# Design review of a minibinder against a Segatella RHS repeat protein

The target was an RHS repeat protein from Segatella, possibly a single domain of it. Its site lay mainly on strands and adjoining loops, combining aromatic and aliphatic side chains with several basic ones.

Target sequence: MIFCKRHIEYKGKDGVPVTLLWSYNYQCPVMKIVGATYNEMKSLSSYVALLGGRNYLPKSILQSIYDIVRNRACQTTAYVYGDRLNLSSVIEPNGYETRYSYDSEGRLESVEDYLGVLHEYSYNFKRK

Starting binder, 64 residues: DRVLSDEEVYEALMEFFERVLRPLESRDPPQIRVLLETLRSMMEDVPGFSDYYRRILRRAARRR

The binder initially met this surface with two helices and their flanking loops. All structures and outcomes here were computed, and none was tested in the laboratory. Each variant was made by editing the best binder so far, called the parent sequence, and edits were carried forward only where stated.

## 1. Arg27 to Lys

The Arg27 to Lys variant gained greatly in predicted binding strength and became the parent sequence. The loop arginine had rested against target Arg107 and hydrogen-bonded to the backbone of target Glu105, whereas lysine held no lasting contact. Elsewhere, binder Val3 reached target Tyr10 and binder Ser41 bonded to target Tyr79, while binder Met42 lost a backbone bond to target Lys32. The contacts at the edited position did not explain the gain.

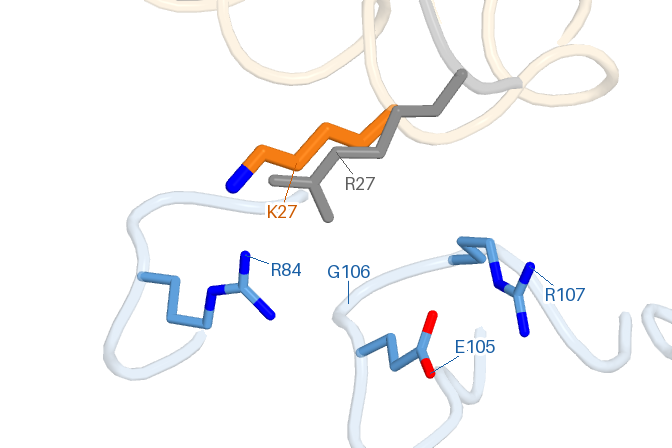
Arg27 to Lys, with the old side chain gray, the new one orange, and target Arg84, Glu105, Gly106 and Arg107 blue. Dashes in these pictures mark polar contacts in a single prediction; the text follows the consensus of the predictions, so the two can differ.

## 2. Arg33 to Gln and Glu44 to Leu

With Arg33 to Gln and Glu44 to Leu, predicted binding came out far weaker than for the parent sequence. Arg33, in helix 2, had only grazed target Tyr121, and glutamine found no steady partner. Leucine gave up the salt bridge from loop residue Glu44 to target Lys32, a plausible cost, although neither edit was tested alone.

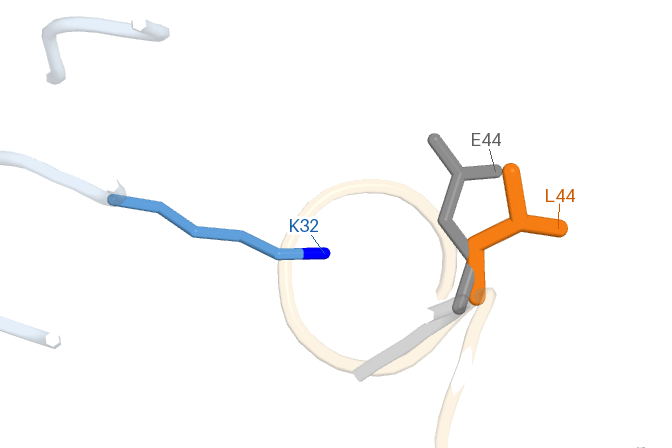
Glu44 to Leu beside target Lys32.

## 3. Gln31 to Ala

Gln31 to Ala was classed as sharply reducing predicted affinity. The helix 2 glutamine had lain against target Tyr102, but the variant could not be placed reliably on the target, leaving the cause uncertain.

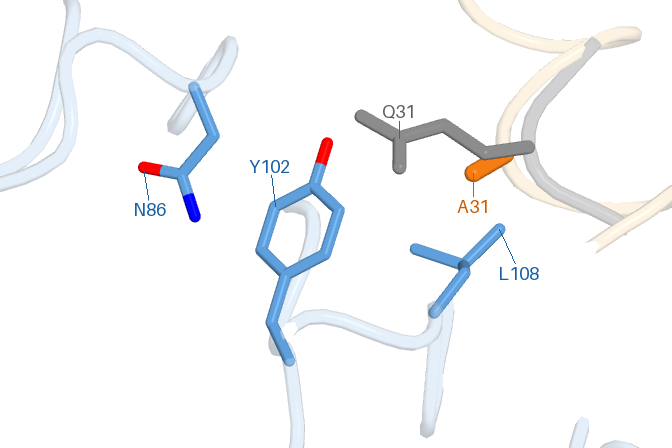
Gln31 to Ala with target Asn86, Tyr102 and Leu108.

## 4. Phe16 to Val and Asp45 to Glu

Once Phe16 to Val and Asp45 to Glu were made, the modelled interaction was severely undermined. Phe16, in helix 1, had nestled among target Trp22, Cys28, Pro29 and Tyr81. Loop residue Asp45 had formed a salt bridge with target Lys32 and a backbone bond with target Lys13. Valine may have been too small to replace the ring, but the edits came together and yielded no trustworthy pose.

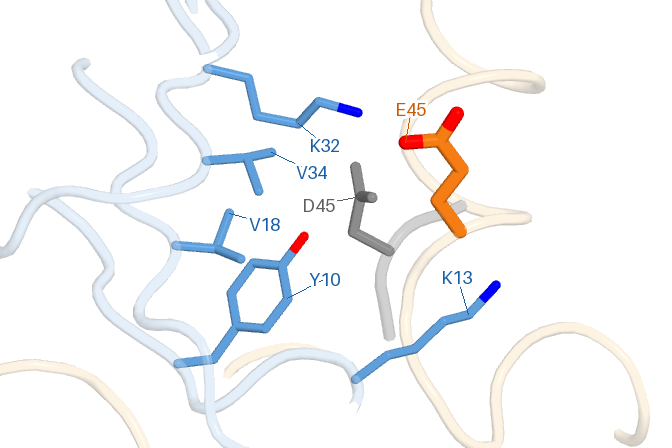
Asp45 to Glu, laid onto the earlier design's pose, with target Tyr10, Lys13, Val18, Lys32 and Val34.

## 5. Leu4 to His

Leu4 to His was predicted to bind better than the parent sequence and was carried forward. Histidine kept this loop position's packing against target Ile8 and backbone pairing with target Glu9, and added another hydrogen bond to that backbone. Binder Ala12 also met target Trp22. A ring able both to pack and to hydrogen-bond probably suited this strand edge.

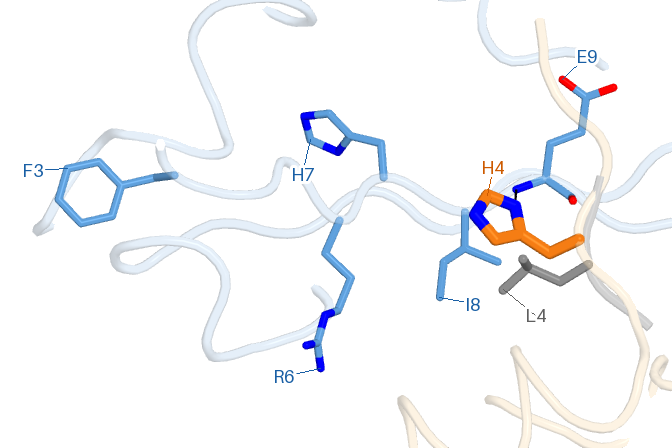
Leu4 to His with target Phe3, Arg6, His7, Ile8 and Glu9.

## 6. Gln31 to Ser and Glu44 to Tyr

The variant with Gln31 to Ser and Glu44 to Tyr kept the predicted strength of the parent sequence. Serine traded contacts with target Tyr102 and Gly106 for a possibly compensating hydrogen bond to the backbone of target Leu108. Glu44 only brushed target Lys32 in this parent, as did tyrosine.

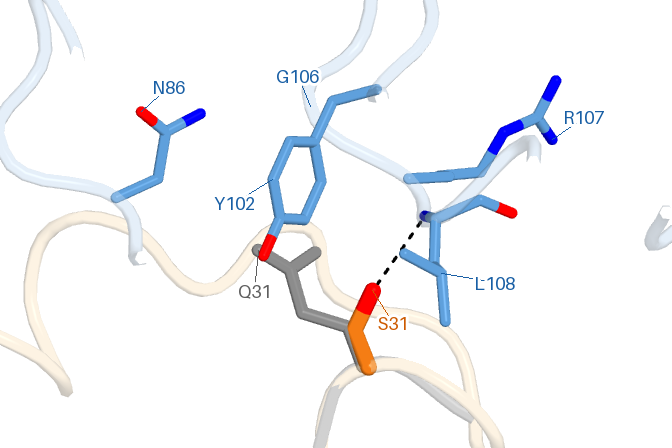
Gln31 to Ser with target Tyr102, Gly106 and Leu108.

## 7. Glu15 to Thr and Asp45 to Tyr

With Glu15 to Thr and Asp45 to Tyr, computed binding came out far weaker. Neither residue at position 15, in helix 1, engaged the target steadily. Tyrosine reached target Val34 but forfeited the salt bridge to target Lys32, suggesting that packing could not replace the charge. Binder Asp28 also lost contacts with target Arg107 and Leu108.

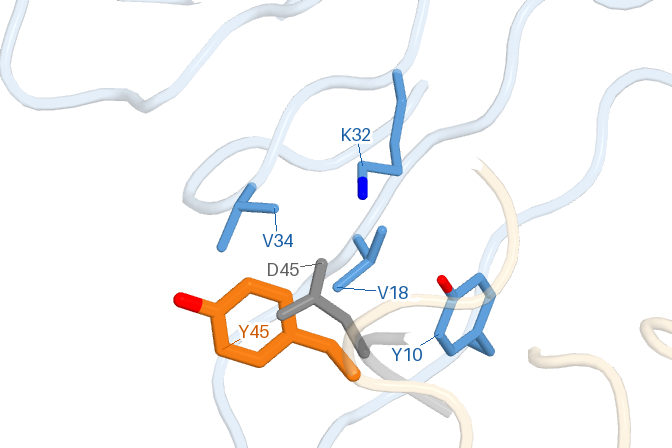
Asp45 to Tyr with target Tyr10, Val18, Lys32 and Val34.

## 8. Leu24 to Ala and Met42 to Val

Leu24 to Ala with Met42 to Val was predicted to reduce affinity. In helix 1, alanine lost leucine's contact with target Asn86. In helix 2, valine retained target Pro29 and Tyr79 and added target Leu20, but binder Thr38 slipped off target Tyr79. Either shortened side chain could have loosened the fit.

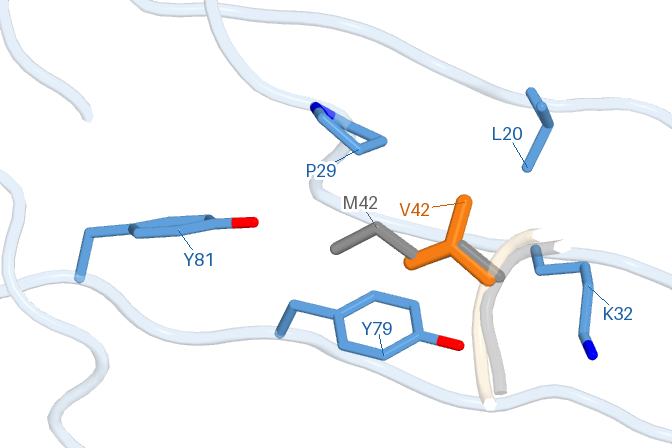
Met42 to Val with target Leu20, Pro29 and Tyr79.

## 9. Val9 to Ile and Phe16 to Pro

Once Val9 to Ile and Phe16 to Pro were made, the predicted interaction was greatly weakened. In helix 1, isoleucine kept target Tyr10 and added target Ile8. Proline touched target Trp22 and Gln27 but abandoned target Cys28, Pro29 and Tyr81. It was the likelier cause, since it removed an aromatic ring and tends to distort helices.

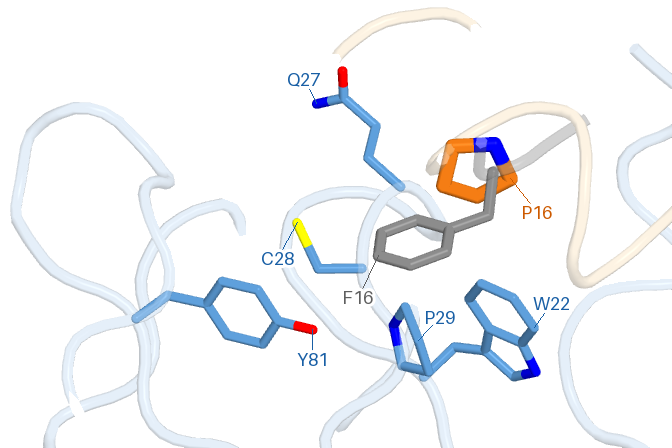
Phe16 to Pro with target Trp22, Gln27, Cys28, Pro29 and Tyr81.

## 10. Asp1 to Ser and His4 to Leu

Against the parent sequence, Asp1 to Ser with His4 to Leu was computed to bind worse. The terminal residue made only glancing contacts in either form. Leucine kept the packing against target Ile8 but lost the extra bond to target Glu9, consistent with the advantage of histidine in variant 5.

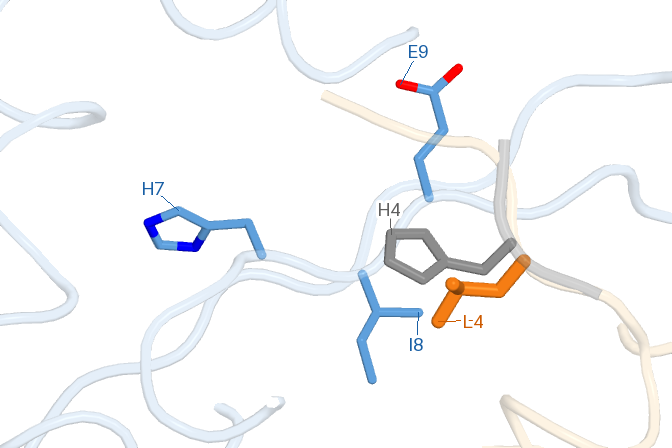
His4 to Leu with target His7, Ile8 and Glu9.

## 11. Gln31 to Ala

The Gln31 to Ala variant, now made with His4 present, kept the predicted strength of the parent sequence. Alanine settled against target Leu108 in place of glutamine's contacts with target Tyr102 and Gly106. Glutamine thus seemed dispensable here, and the contacts did not explain the contrast with variant 3.

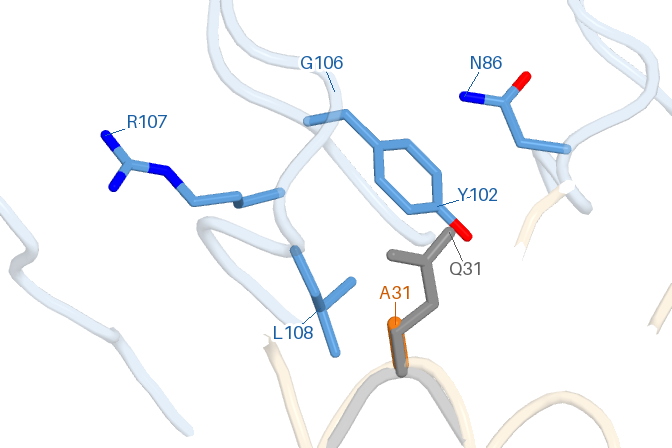
Gln31 to Ala with target Tyr102, Gly106 and Leu108.

## 12. Gln31 to Phe and Thr38 to Tyr

With Gln31 to Phe and Thr38 to Tyr, both in helix 2, modelled binding came out far weaker. Phenylalanine scarcely reached target Tyr102 and lost the bond to target Gly106. Tyrosine kept threonine's partners, target Tyr79 and Leu87, and added packing and a hydrogen bond with target Tyr81. Binder Asp28, however, lost its bond to target Tyr123, so the added bulk may have unsettled the helix's seating.

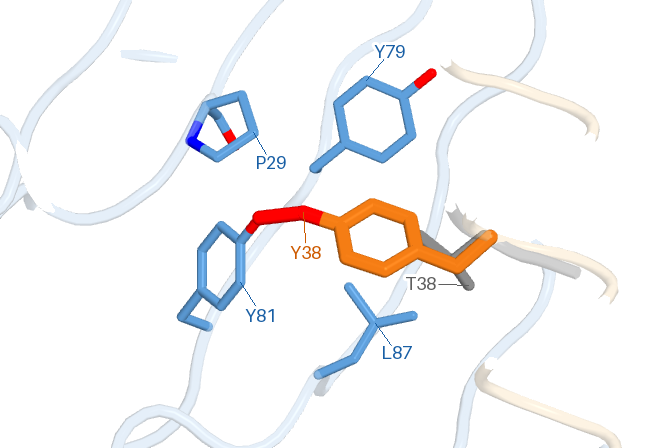
Thr38 to Tyr with target Pro29, Tyr79, Tyr81 and Leu87.

## 13. Leu24 to Arg and Thr38 to Val

Leu24 to Arg with Thr38 to Val was predicted to be affinity-neutral. Arginine exchanged contact with target Asn86 for packing against target Leu85 and a bond to the backbone of target Arg84. Valine preserved the contacts with target Tyr79 and Leu87, suggesting that threonine's shape mattered more than its hydroxyl.

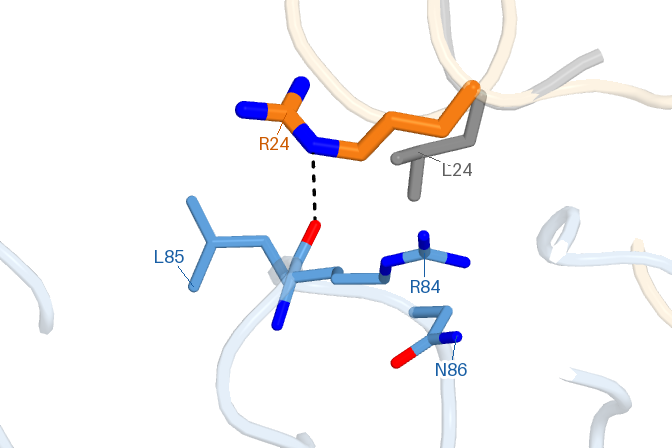
Leu24 to Arg with target Arg84, Leu85 and Asn86.

## 14. Ala12 to Met and Leu13 to Met

Once Ala12 to Met and Leu13 to Met were made, the computed interaction was preserved. Both helix 1 residues had touched target Trp22. Met12 turned to target Cys4 and Ile8, while Met13 stayed and added target Leu20. The patch apparently accepted longer hydrophobic side chains without rewarding them.

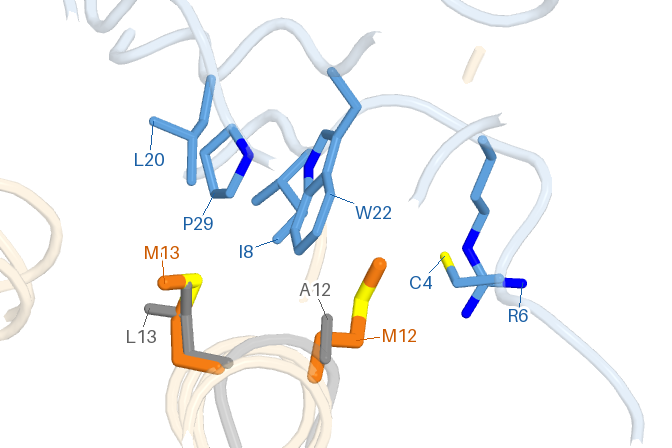
Ala12 to Met and Leu13 to Met with target Cys4, Ile8, Leu20 and Trp22.

## 15. Met42 to Trp

Met42 to Trp was predicted to bind far worse than the parent sequence. Methionine had fitted against target Pro29 and Tyr79. The rigid indole was perhaps too large for that space, although no dependable pose emerged to confirm a clash.

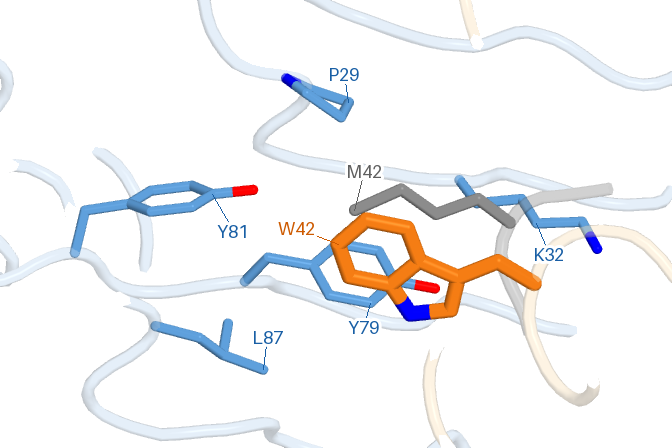
Met42 to Trp with target Pro29, Lys32, Tyr79, Tyr81 and Leu87.

## 16. Gln31 to Arg

The Gln31 to Arg variant roughly matched the parent sequence in modelled strength. Arginine retained the contacts with target Tyr102 and Gly106 and hydrogen-bonded to target Asn86. Binder Leu24 lost contact with that same asparagine, possibly offsetting the addition.

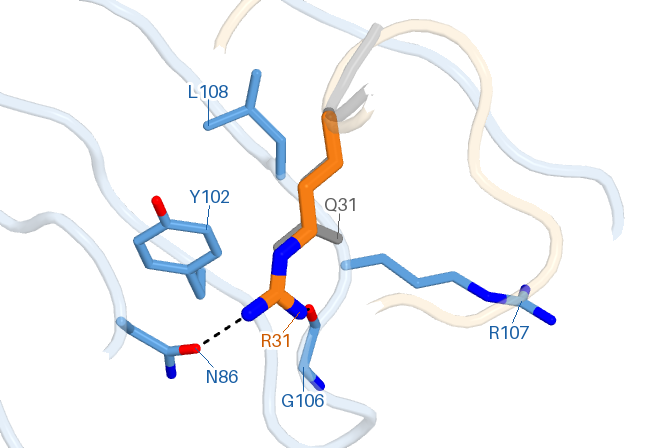
Gln31 to Arg with target Asn86, Tyr102 and Gly106.

## 17. Glu44 to Arg and Val46 to Arg

With Glu44 to Arg and Val46 to Arg, predicted binding came out far weaker. Loop position 46 still leaned on target Tyr10, but Arg44 put a positive charge near target Lys32, which glutamate had lightly touched. Repulsion was a likely contributor, though the edits were not separated.

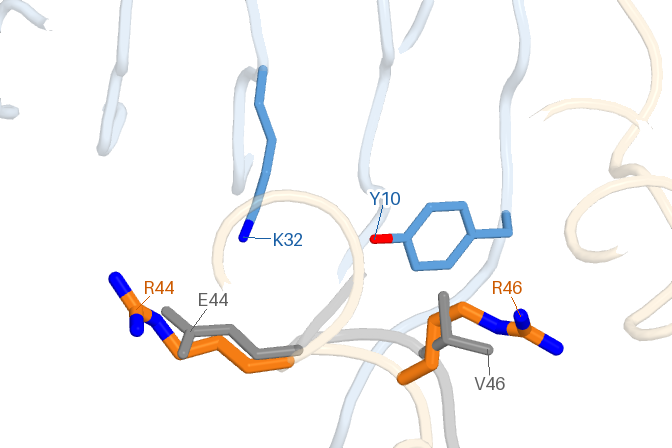
Glu44 to Arg and Val46 to Arg with target Tyr10 and Lys32.

## 18. Asp45 to Glu and Val46 to Leu

Asp45 to Glu with Val46 to Leu was predicted to enhance affinity, and both edits were kept. Glutamate preserved the salt bridge to target Lys32, paired backbones with target Lys13, and lay against target Tyr10, Val18, Lys32 and Val34. Leucine, like valine, contacted target Tyr10. The longer acid plausibly added packing without sacrificing charge, although leucine may have contributed. This also pointed toward Phe16 to Val as the liability in variant 4.

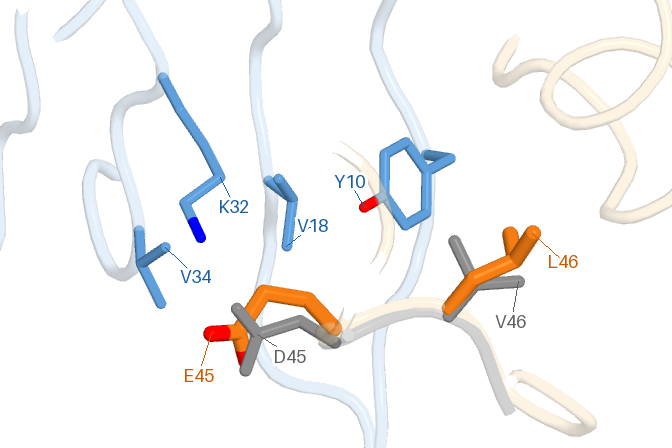
Asp45 to Glu and Val46 to Leu with target Tyr10, Val18, Lys32 and Val34.

## 19. Asp1 to Asn and Val20 to Arg

Against the parent sequence, Asp1 to Asn with Val20 to Arg was computed to bind better, and both edits were kept. Asparagine met target Tyr38, where aspartate had lacked a steady partner. In helix 1, arginine retained valine's contact with target Leu85 but not with target Cys28. These contacts did not reveal which edit helped.

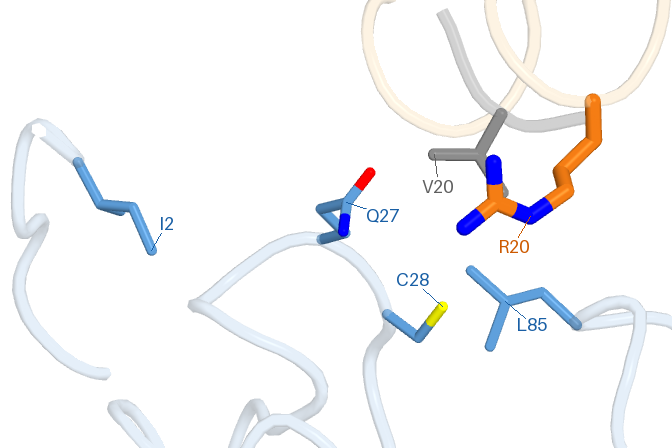
Val20 to Arg with target Ile2, Gln27, Cys28 and Leu85.

## The best design and what the predictions favored

Variant 19 was the best overall, with a confidently modelled interface and far better predicted binding than the start. It carried Asp1 to Asn, Leu4 to His, Val20 to Arg, Arg27 to Lys, Asp45 to Glu and Val46 to Leu.

Final sequence: NRVHSDEEVYEALMEFFERRLRPLESKDPPQIRVLLETLRSMMEELPGFSDYYRRILRRAARRR

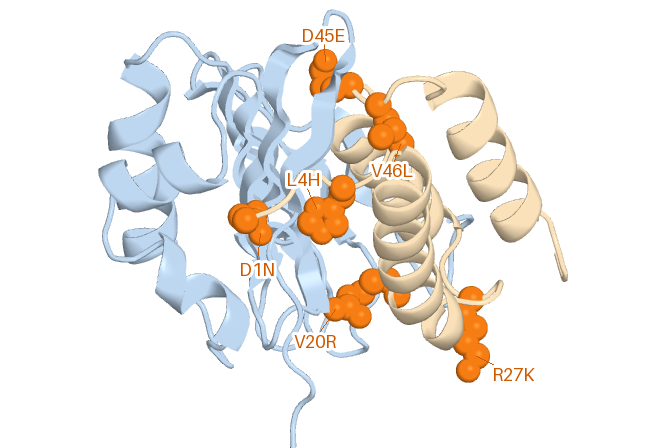
The final complex, with the target pale blue, the binder pale orange and side chains that differ from the start as orange spheres.

The predictions favored a closely fitted hydrophobic center: aromatic binder Phe16 against target Trp22, Pro29 and Tyr81, with flexible binder Met42 and a compact threonine or valine at binder position 38 against target Tyr79. In the binder's loops, they favored His4 bonding to the backbone of target Glu9, lysine over arginine at position 27, and acidic Glu45 with hydrophobic Leu46 facing target Lys32 and Tyr10. Binder Asn1 and Arg20 were supported only as a pair, while positions 12, 13, 24 and 31 tolerated some substitutions without benefit.

Often on the evidence of paired edits, the predictions disfavored replacing binder Phe16 with valine or proline, putting bulky aromatics at binder positions 31, 38 or 42, removing the acid at position 45, and bringing positive charge near target Lys32.